The starting design was an antibody Fv modelled against a conjugal transfer protein from Pseudomonas. Its heavy chain (HC) lay across a largely helical face of the target, while its light chain (LC) met an adjoining patch of helix and loops.

Starting design: VH: QVQLVQSGAEVKKPGASVKVSCKAFGYFFLLRNIHWVRQAPGQGLEWVGWIHPLLGNKNYAQKFQGRVTMTRDTSISTAYMELSRLRSDDTAVYYCARIRLFPVSPDAEDYWGQGTMVTVSS VL: DIQMTQSPSSVSASVGDRVTIACRASQSSISILNWYQQRPGKAPQLLIYATDNLASGVPSRFSGSGSGTDFTLTINSLQPEDFATYYCQQHDGMRLTFGGGTKLEIK

Target sequence: MPLATLLFSTLAQGETWVVTDQAHPVNAPFSVSVILLDEQQRLEEQLSRSLPADPRQATAAAQRFLANPEGKRLQDDLAKAQQGVADAWSAGVEKLPAVLVDRRYVVYGEPDVATAIGLIDRARSMQR

Structure prediction before any mutation:
């Protein structure tokens, strides 16, 4: 039961965000936070597909689901998805996909996140 | 089959409040934001705010902060918008809507209520 | 709040014409921009969502483009049913904003 993962890592990355959506897939390292702008909608659709077709039964089933631990986790995940969109807007993201480092340096349109980080690192070195 | 049905027209005096209802049919009310949008006669569309029926959280346009309250009753799939301290320039048609924002939802379309005319006059 | 400036405020055109409507956001941000068509006495109808996706049932003569602060709706080969008012609408992660509208009138 190996739940405590010691990742070597990622010491050079600082605070890295990836902002995208399902229409702009990226290849991101596991250690990098990814904000999906359509995640709230995706989660809502996922729940909707698991409910009965009859609206009255679906409402009752959804209410029961929301009272249990899985439902509370879904509510937390929805709130986090909403916050992710607000964070992306607050950071001034203009295009997708976007890779941000330290909320200051941004690369747009590069779906390979490691490549985008490398571009940022190179640009930061040239400012010296 | 998705339908948003709003309460009927209202005539109010300045200083009063109005509460408009929006009943949802044909989809899972809990799962989508309900937006409120108004349109004064001969004018453009103006967003008032949204409520998420499941989470109960809300966001209002800055212009309406302190005067608007959005609520819902999940047992009857109904959203409400209450606007207080009415002025003559609050005269408008008020719409509720489910608004599509992202391409990744193949079954999500826009649906708008029929509108509720609120007239504020002395 | 982001402000949306829409131009022109009105345009006269003939059936068969090509019309372009512009929308500009006051701030550069992620632009989830929709276009709506509204006929008198009716609720707005979604035309284009997420900048360039046609809503269900919308003819291919409509197209959208843009990024950052500048967005365009184009109508190729106008038809009689296209004479209406058009609105852009942006979502900024927290709030929505509509443009002032463009009334498209038959010449």

Residues are numbered sequentially along each chain, not by an antibody scheme, and binder residues carry an HC or LC label. HC Leu31, Leu54 and Leu55 rested against target leucines, while HC His52 and Asn57 hydrogen-bonded to target Glu44 and Gln82, respectively. Several LC residues gathered around target Trp89, Val93 and Glu94. All structures and binding effects described here came from computing and scoring model complexes, not from measurement.

## Candidate 1: HC Asn33→His

HC Asn33, which only grazed target Gln40 and Gln82, was mutated to histidine. Predicted affinity stayed about the same. The histidine formed a hydrogen bond to target Gln82, but such a bond may do little more than replace one with water. The starting design remained the reference, the best design so far and the base for the next mutation.

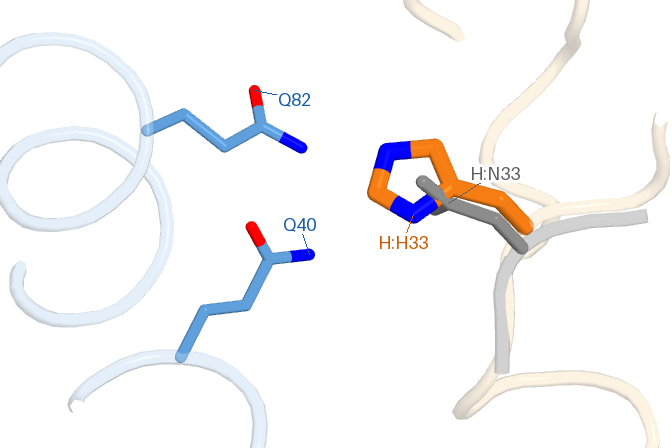
HC Asn33→His is shown beside target Gln40 and Gln82, with the old side chain gray, the new one orange and target residues blue. In every panel, a dashed line is a polar contact in that particular model; the text follows the consensus of the predictions, so the two can differ.

## Candidate 2: HC Leu31→His and HC Asn57→Ile

This pair replaced HC Leu31, which lay against target Glu44, Leu47 and Ser48, and HC Asn57, the hydrogen-bond partner of target Gln82. Predicted affinity fell sharply, and both mutations were dropped. The complex could not be modelled reliably, leaving the new contacts unknown. Isoleucine cannot make asparagine's side-chain hydrogen bond, and histidine may fit poorly, but neither could be blamed alone.

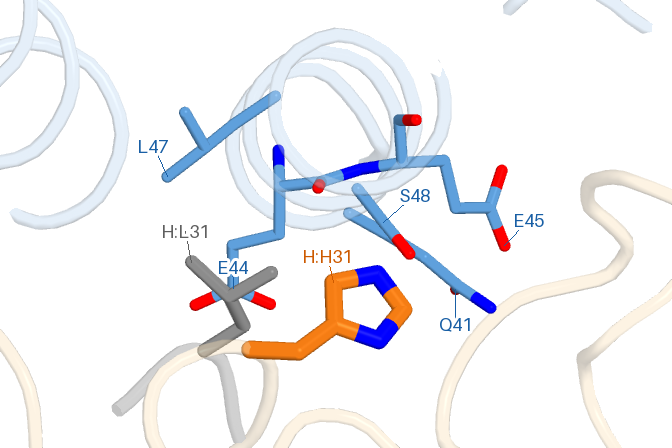
HC Leu31→His is shown with target Glu44, Leu47 and Ser48.

## Candidate 3: HC Phe102→Gln

Glutamine replaced HC Phe102, a CDR-H3 residue resting on target Leu37 and Asp38. Predicted binding was essentially unchanged, so the reference stood. The glutamine leaned on target Gln41 instead, suggesting that an aromatic ring was dispensable here.

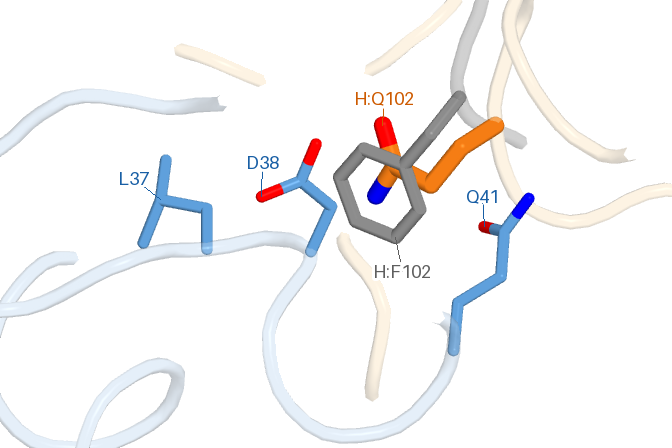
HC Phe102→Gln appears alongside target Leu37, Asp38 and Gln41.

## Candidate 4: HC Leu31→Ile

In CDR-H1, HC Leu31 was exchanged for its isomer next to target Glu44, Leu47 and Ser48. The candidate was a comparable predicted binder and was not kept. Isoleucine retained the first two contacts and lost the third, apparently at little cost.

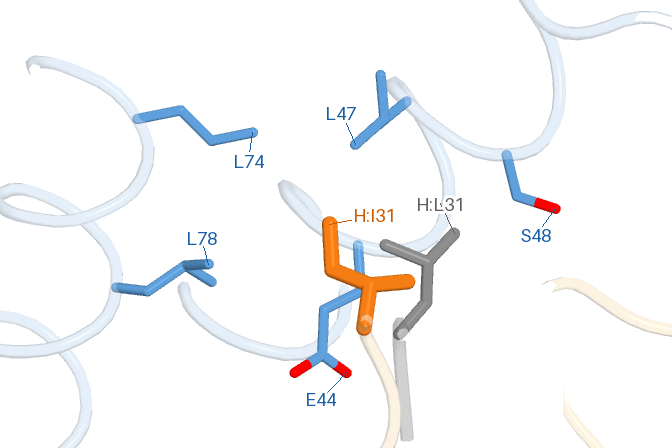
HC Leu31→Ile is drawn with target Glu44, Leu47, Ser48, Leu74 and Leu78.

## Candidate 5: HC Leu55→Asp and LC Ser29→Phe

Before these mutations, HC Leu55 touched target Gln75 and Leu78, while LC Ser29 only skimmed target Trp89, Val93 and Glu94. Predicted affinity held level, leaving the reference in place. HC Asp55 lost the Leu78 contact, whereas LC Phe29 spread over target Val85, Ala88, Trp89 and Val93. A loss and a gain may have cancelled, though neither mutation was tested alone.

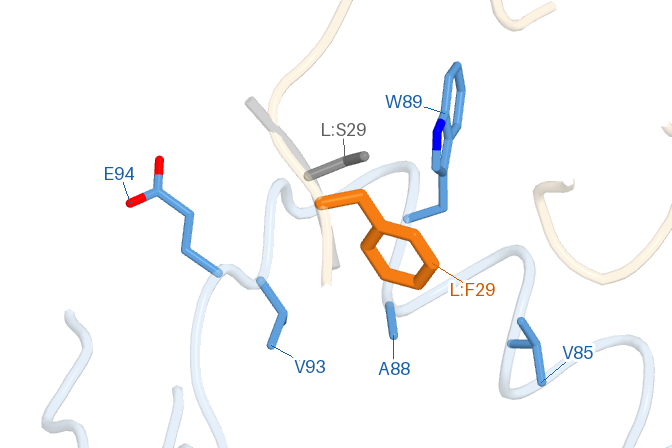
LC Ser29→Phe is shown among target Val85, Ala88, Trp89, Val93 and Glu94.

## Candidate 6: HC Leu31→Ser

A small polar serine took the place of HC Leu31 against target Glu44, Leu47 and Ser48. There was no clear change in predicted affinity, and leucine was retained. The serine hydrogen-bonded to target Ser48 while HC Phe28 picked up target Leu47, which plausibly made up for the lost packing.

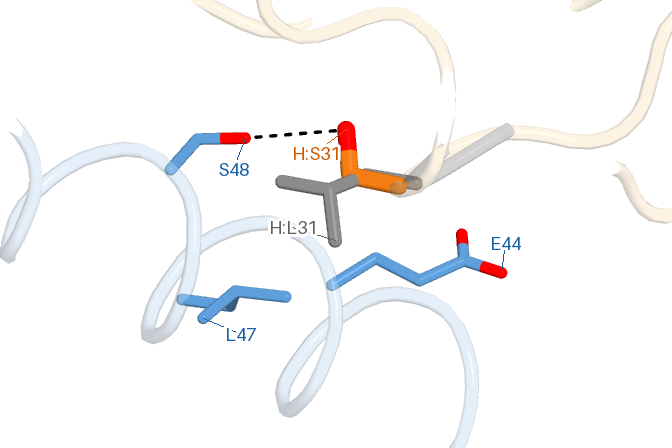
HC Leu31→Ser appears with target Glu44, Leu47 and Ser48.

## Candidate 7: LC Ile32→Tyr

LC Ile32, a CDR-L1 residue with no consistent target contact, became tyrosine. Predicted affinity rose greatly, and this candidate became the reference. The tyrosine lay against target Asp21 and Leu37 and hydrogen-bonded to Asp21, while HC Pro106 gained contact with target Glu45. Tyrosine probably suited this mixed patch because it reached farther, offering a ring to the leucine and a hydroxyl to the aspartate.

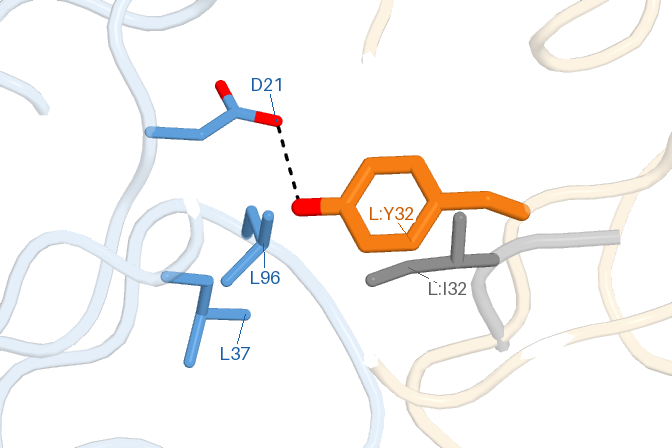
LC Ile32→Tyr is drawn beside target Asp21, Leu37 and Leu96.

## Candidate 8: HC Leu55→Tyr

Tyrosine was next placed in CDR-H2, where HC Leu55 met target Gln75 and Leu78. The mutation was predicted to impair binding and was discarded. The ring kept both contacts, but hydrogen bonds from HC Asn33 to target Gln40 and from HC Asn57 to target Gln82 disappeared. Its bulk may have nudged those residues out of position.

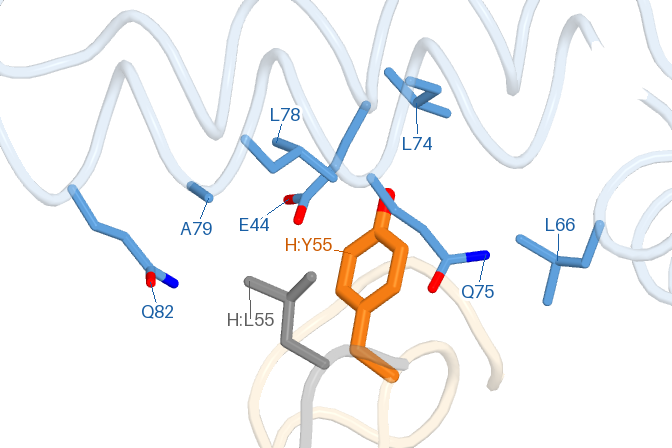
HC Leu55→Tyr is shown with target residues including Gln75, Leu78 and Gln82.

## Candidate 9: HC Phe102→Asp

HC Phe102, now touching target Leu37, Asp38 and Gln41, was changed to aspartate. This was a far poorer predicted binder, so phenylalanine stayed. The aspartate still contacted target Asp38 and Gln41, but its negative charge sat near target Asp38 and Glu45, and several contacts elsewhere were lost. Since neutral glutamine had been tolerated, repulsion was a likelier cause than removal of the ring.

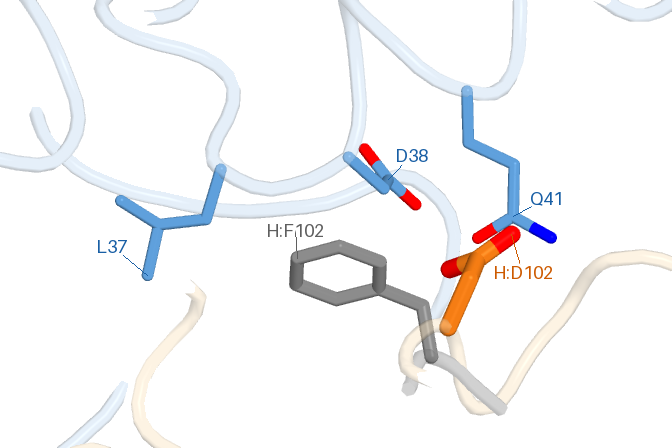
HC Phe102→Asp appears next to target Leu37, Asp38 and Gln41.

## Candidate 10: HC Arg32→Gly

HC Arg32, which formed a salt bridge with target Glu45 in the reference, was mutated to glycine. Predicted affinity was higher, making this the new reference. Glycine itself only brushed target Glu44, but nearby HC Tyr27 gained contacts with target Ser48, Leu51 and Ala58. Removing the long side chain may have let CDR-H1 settle differently, outweighing the salt bridge and a few other lost contacts.

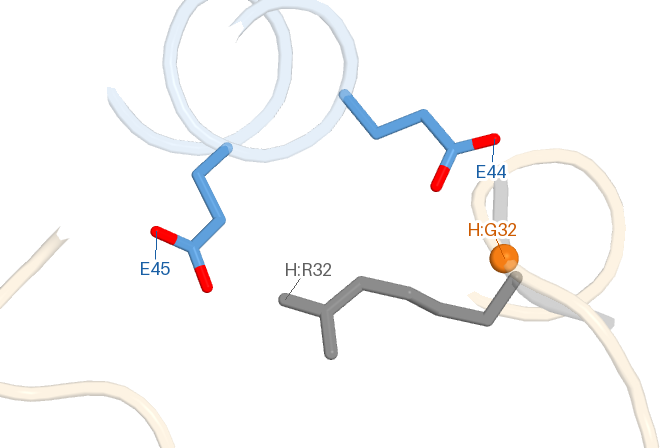
HC Arg32→Gly is shown with target Glu44 and Glu45.

## Candidate 11: HC Tyr27→Phe

This mutation removed the hydroxyl from HC Tyr27, which hydrogen-bonded to target Ser48 and lay against Leu51, Ala58, Thr59 and Ala62. Predicted affinity hardly moved, and the reference was kept. Phenylalanine lost Ser48 but still covered the other residues, implying that the hydroxyl added little.

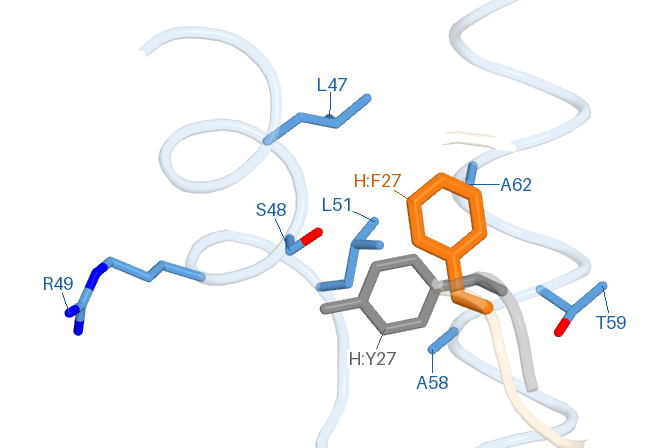
HC Tyr27→Phe is drawn among target Ser48, Leu51, Ala58, Thr59 and Ala62.

## Candidate 12: HC Arg100→Tyr

Tyrosine replaced HC Arg100, a CDR-H3 residue in only glancing contact with target Gln41 and Glu45. The result was a similar predicted binder and was not carried forward. The new side chain was just as peripheral, which probably explained the indifference. HC Tyr27 also lost its recently gained contacts, a caution against crediting them too heavily.

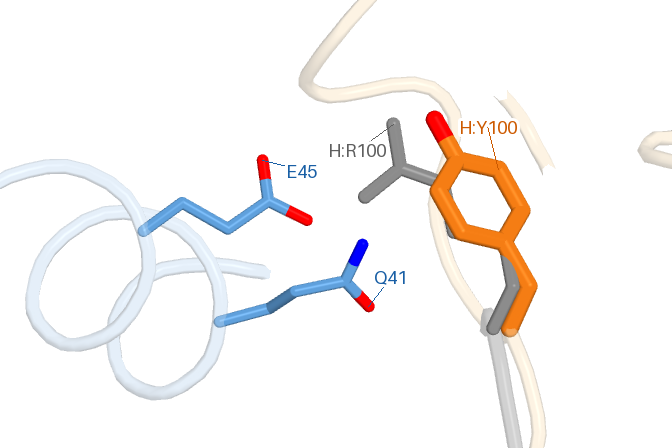
HC Arg100→Tyr appears beside target Gln41 and Glu45.

## Candidate 13: HC Leu55→His and LC Ile30→Met

This candidate altered HC Leu55, seated on target Gln75, Leu78 and Ala79, and LC Ile30, seated on target Leu37, Val93 and Glu94. Predicted affinity was much lower, and the pair was rejected. LC Met30 kept those partners and added target Ala88 and Trp89, but HC His55 left its patch and merely grazed target Gln82. That lost packing was a plausible cause, although the methionine could not be cleared.

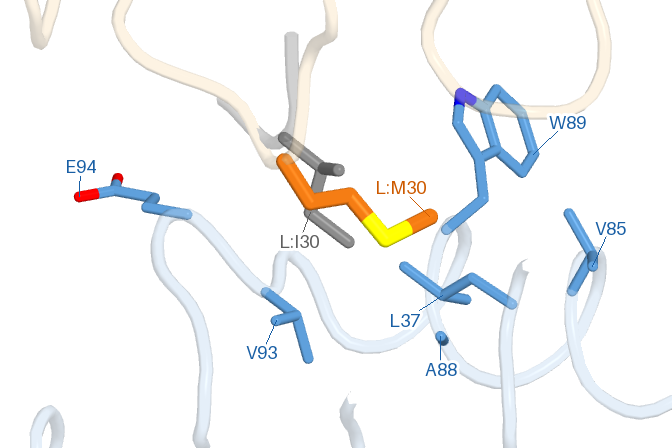
LC Ile30→Met is shown with target Leu37, Ala88, Trp89, Val93 and Glu94.

## Candidate 14: HC Phe102→Tyr

A hydroxyl was added to HC Phe102, whose neighbors were target Leu37, Asp38 and Gln41. Predicted binding remained about equal, so the reference did not change. Tyrosine preserved those contacts and hydrogen-bonded to the backbone of target Leu37. The loss of a backbone hydrogen bond from HC Leu101 to target Gln41 may have offset the gain.

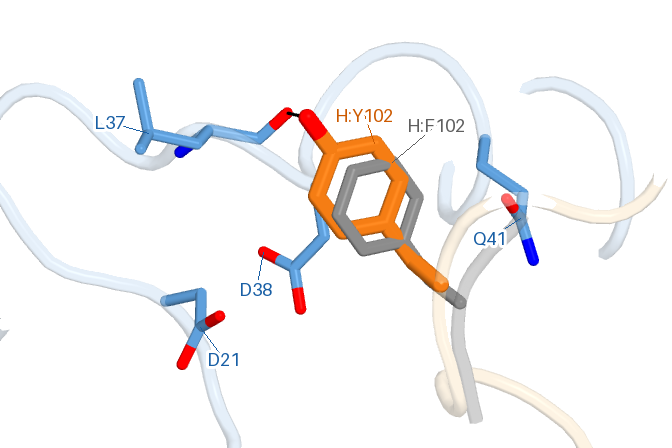
HC Phe102→Tyr is drawn with target Asp21, Leu37, Asp38 and Gln41.

## Candidate 15: LC Asp92→Trp and LC Met94→Leu

Both mutations lay in CDR-L3, where LC Asp92 touched and hydrogen-bonded to target Trp89, and LC Met94 rested on target Val85 and Ala86. Together they were predicted to improve binding, and the candidate became the reference. LC Trp92 covered target Leu37, Ala88 and Trp89, LC Leu94 kept Val85, and LC Ser28 regained a hydrogen bond to target Glu94. A large ring probably suited this hydrophobic patch better than a carboxylate, but the gain could be assigned only to the pair.

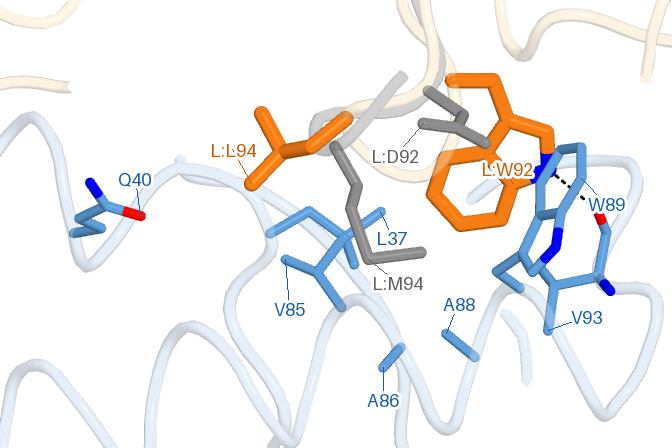
LC Asp92→Trp and LC Met94→Leu appear with target Leu37, Val85, Ala86, Ala88 and Trp89.

## The resulting design and what the target favored

Candidate 15 was the best overall, combining HC Arg32→Gly with LC Ile32→Tyr, Asp92→Trp and Met94→Leu. Its predicted affinity was far higher than that of the start, and its interface was modelled with confidence.

Final design: VH: QVQLVQSGAEVKKPGASVKVSCKAFGYFFLLGNIHWVRQAPGQGLEWVGWIHPLLGNKNYAQKFQGRVTMTRDTSISTAYMELSRLRSDDTAVYYCARIRLFPVSPDAEDYWGQGTMVTVSS VL: DIQMTQSPSSVSASVGDRVTIACRASQSSISYLNWYQQRPGKAPQLLIYATDNLASGVPSRFSGSGSGTDFTLTINSLQPEDFATYYCQQHWGLRLTFGGGTKLEIK

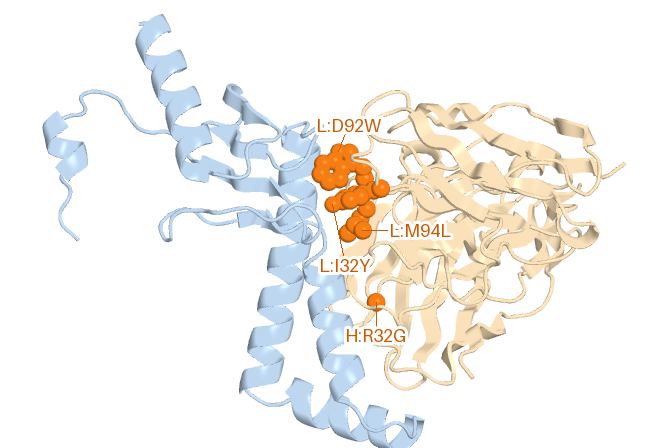
The whole final complex is shown with the target pale blue, the binder pale orange and side chains that differ from the start as orange spheres.

On the LC side, the predictions favored tyrosine at LC 32, joining target Asp21 and Leu37, and a hydrophobic tryptophan and leucine pair at LC 92 and 94 over target Val85, Ala88 and Trp89. LC Ser28 and Ile30 held the adjacent target loop around Glu94.

On the HC side, they favored glycine at HC 32 and retained leucines at HC 54 and 55 against target Leu66, Gln75 and Leu78. Polar HC Asn33, His52 and Asn57 supplied hydrogen bonds to target Gln40, Glu44 and Gln82, while HC Phe102 and Val104 covered target Asp38 and Gln41. HC 102 accepted neutral glutamine or tyrosine, and HC 31 accepted isoleucine or serine.

The predictions argued against a negative charge at HC 102 and against tyrosine, and possibly other rings, at HC 55. They also disfavored HC His31 combined with HC Ile57, and HC His55 combined with LC Met30. An extra hydrogen bond was often not enough: the largest predicted gain came where a previously idle position acquired both packing and a polar partner.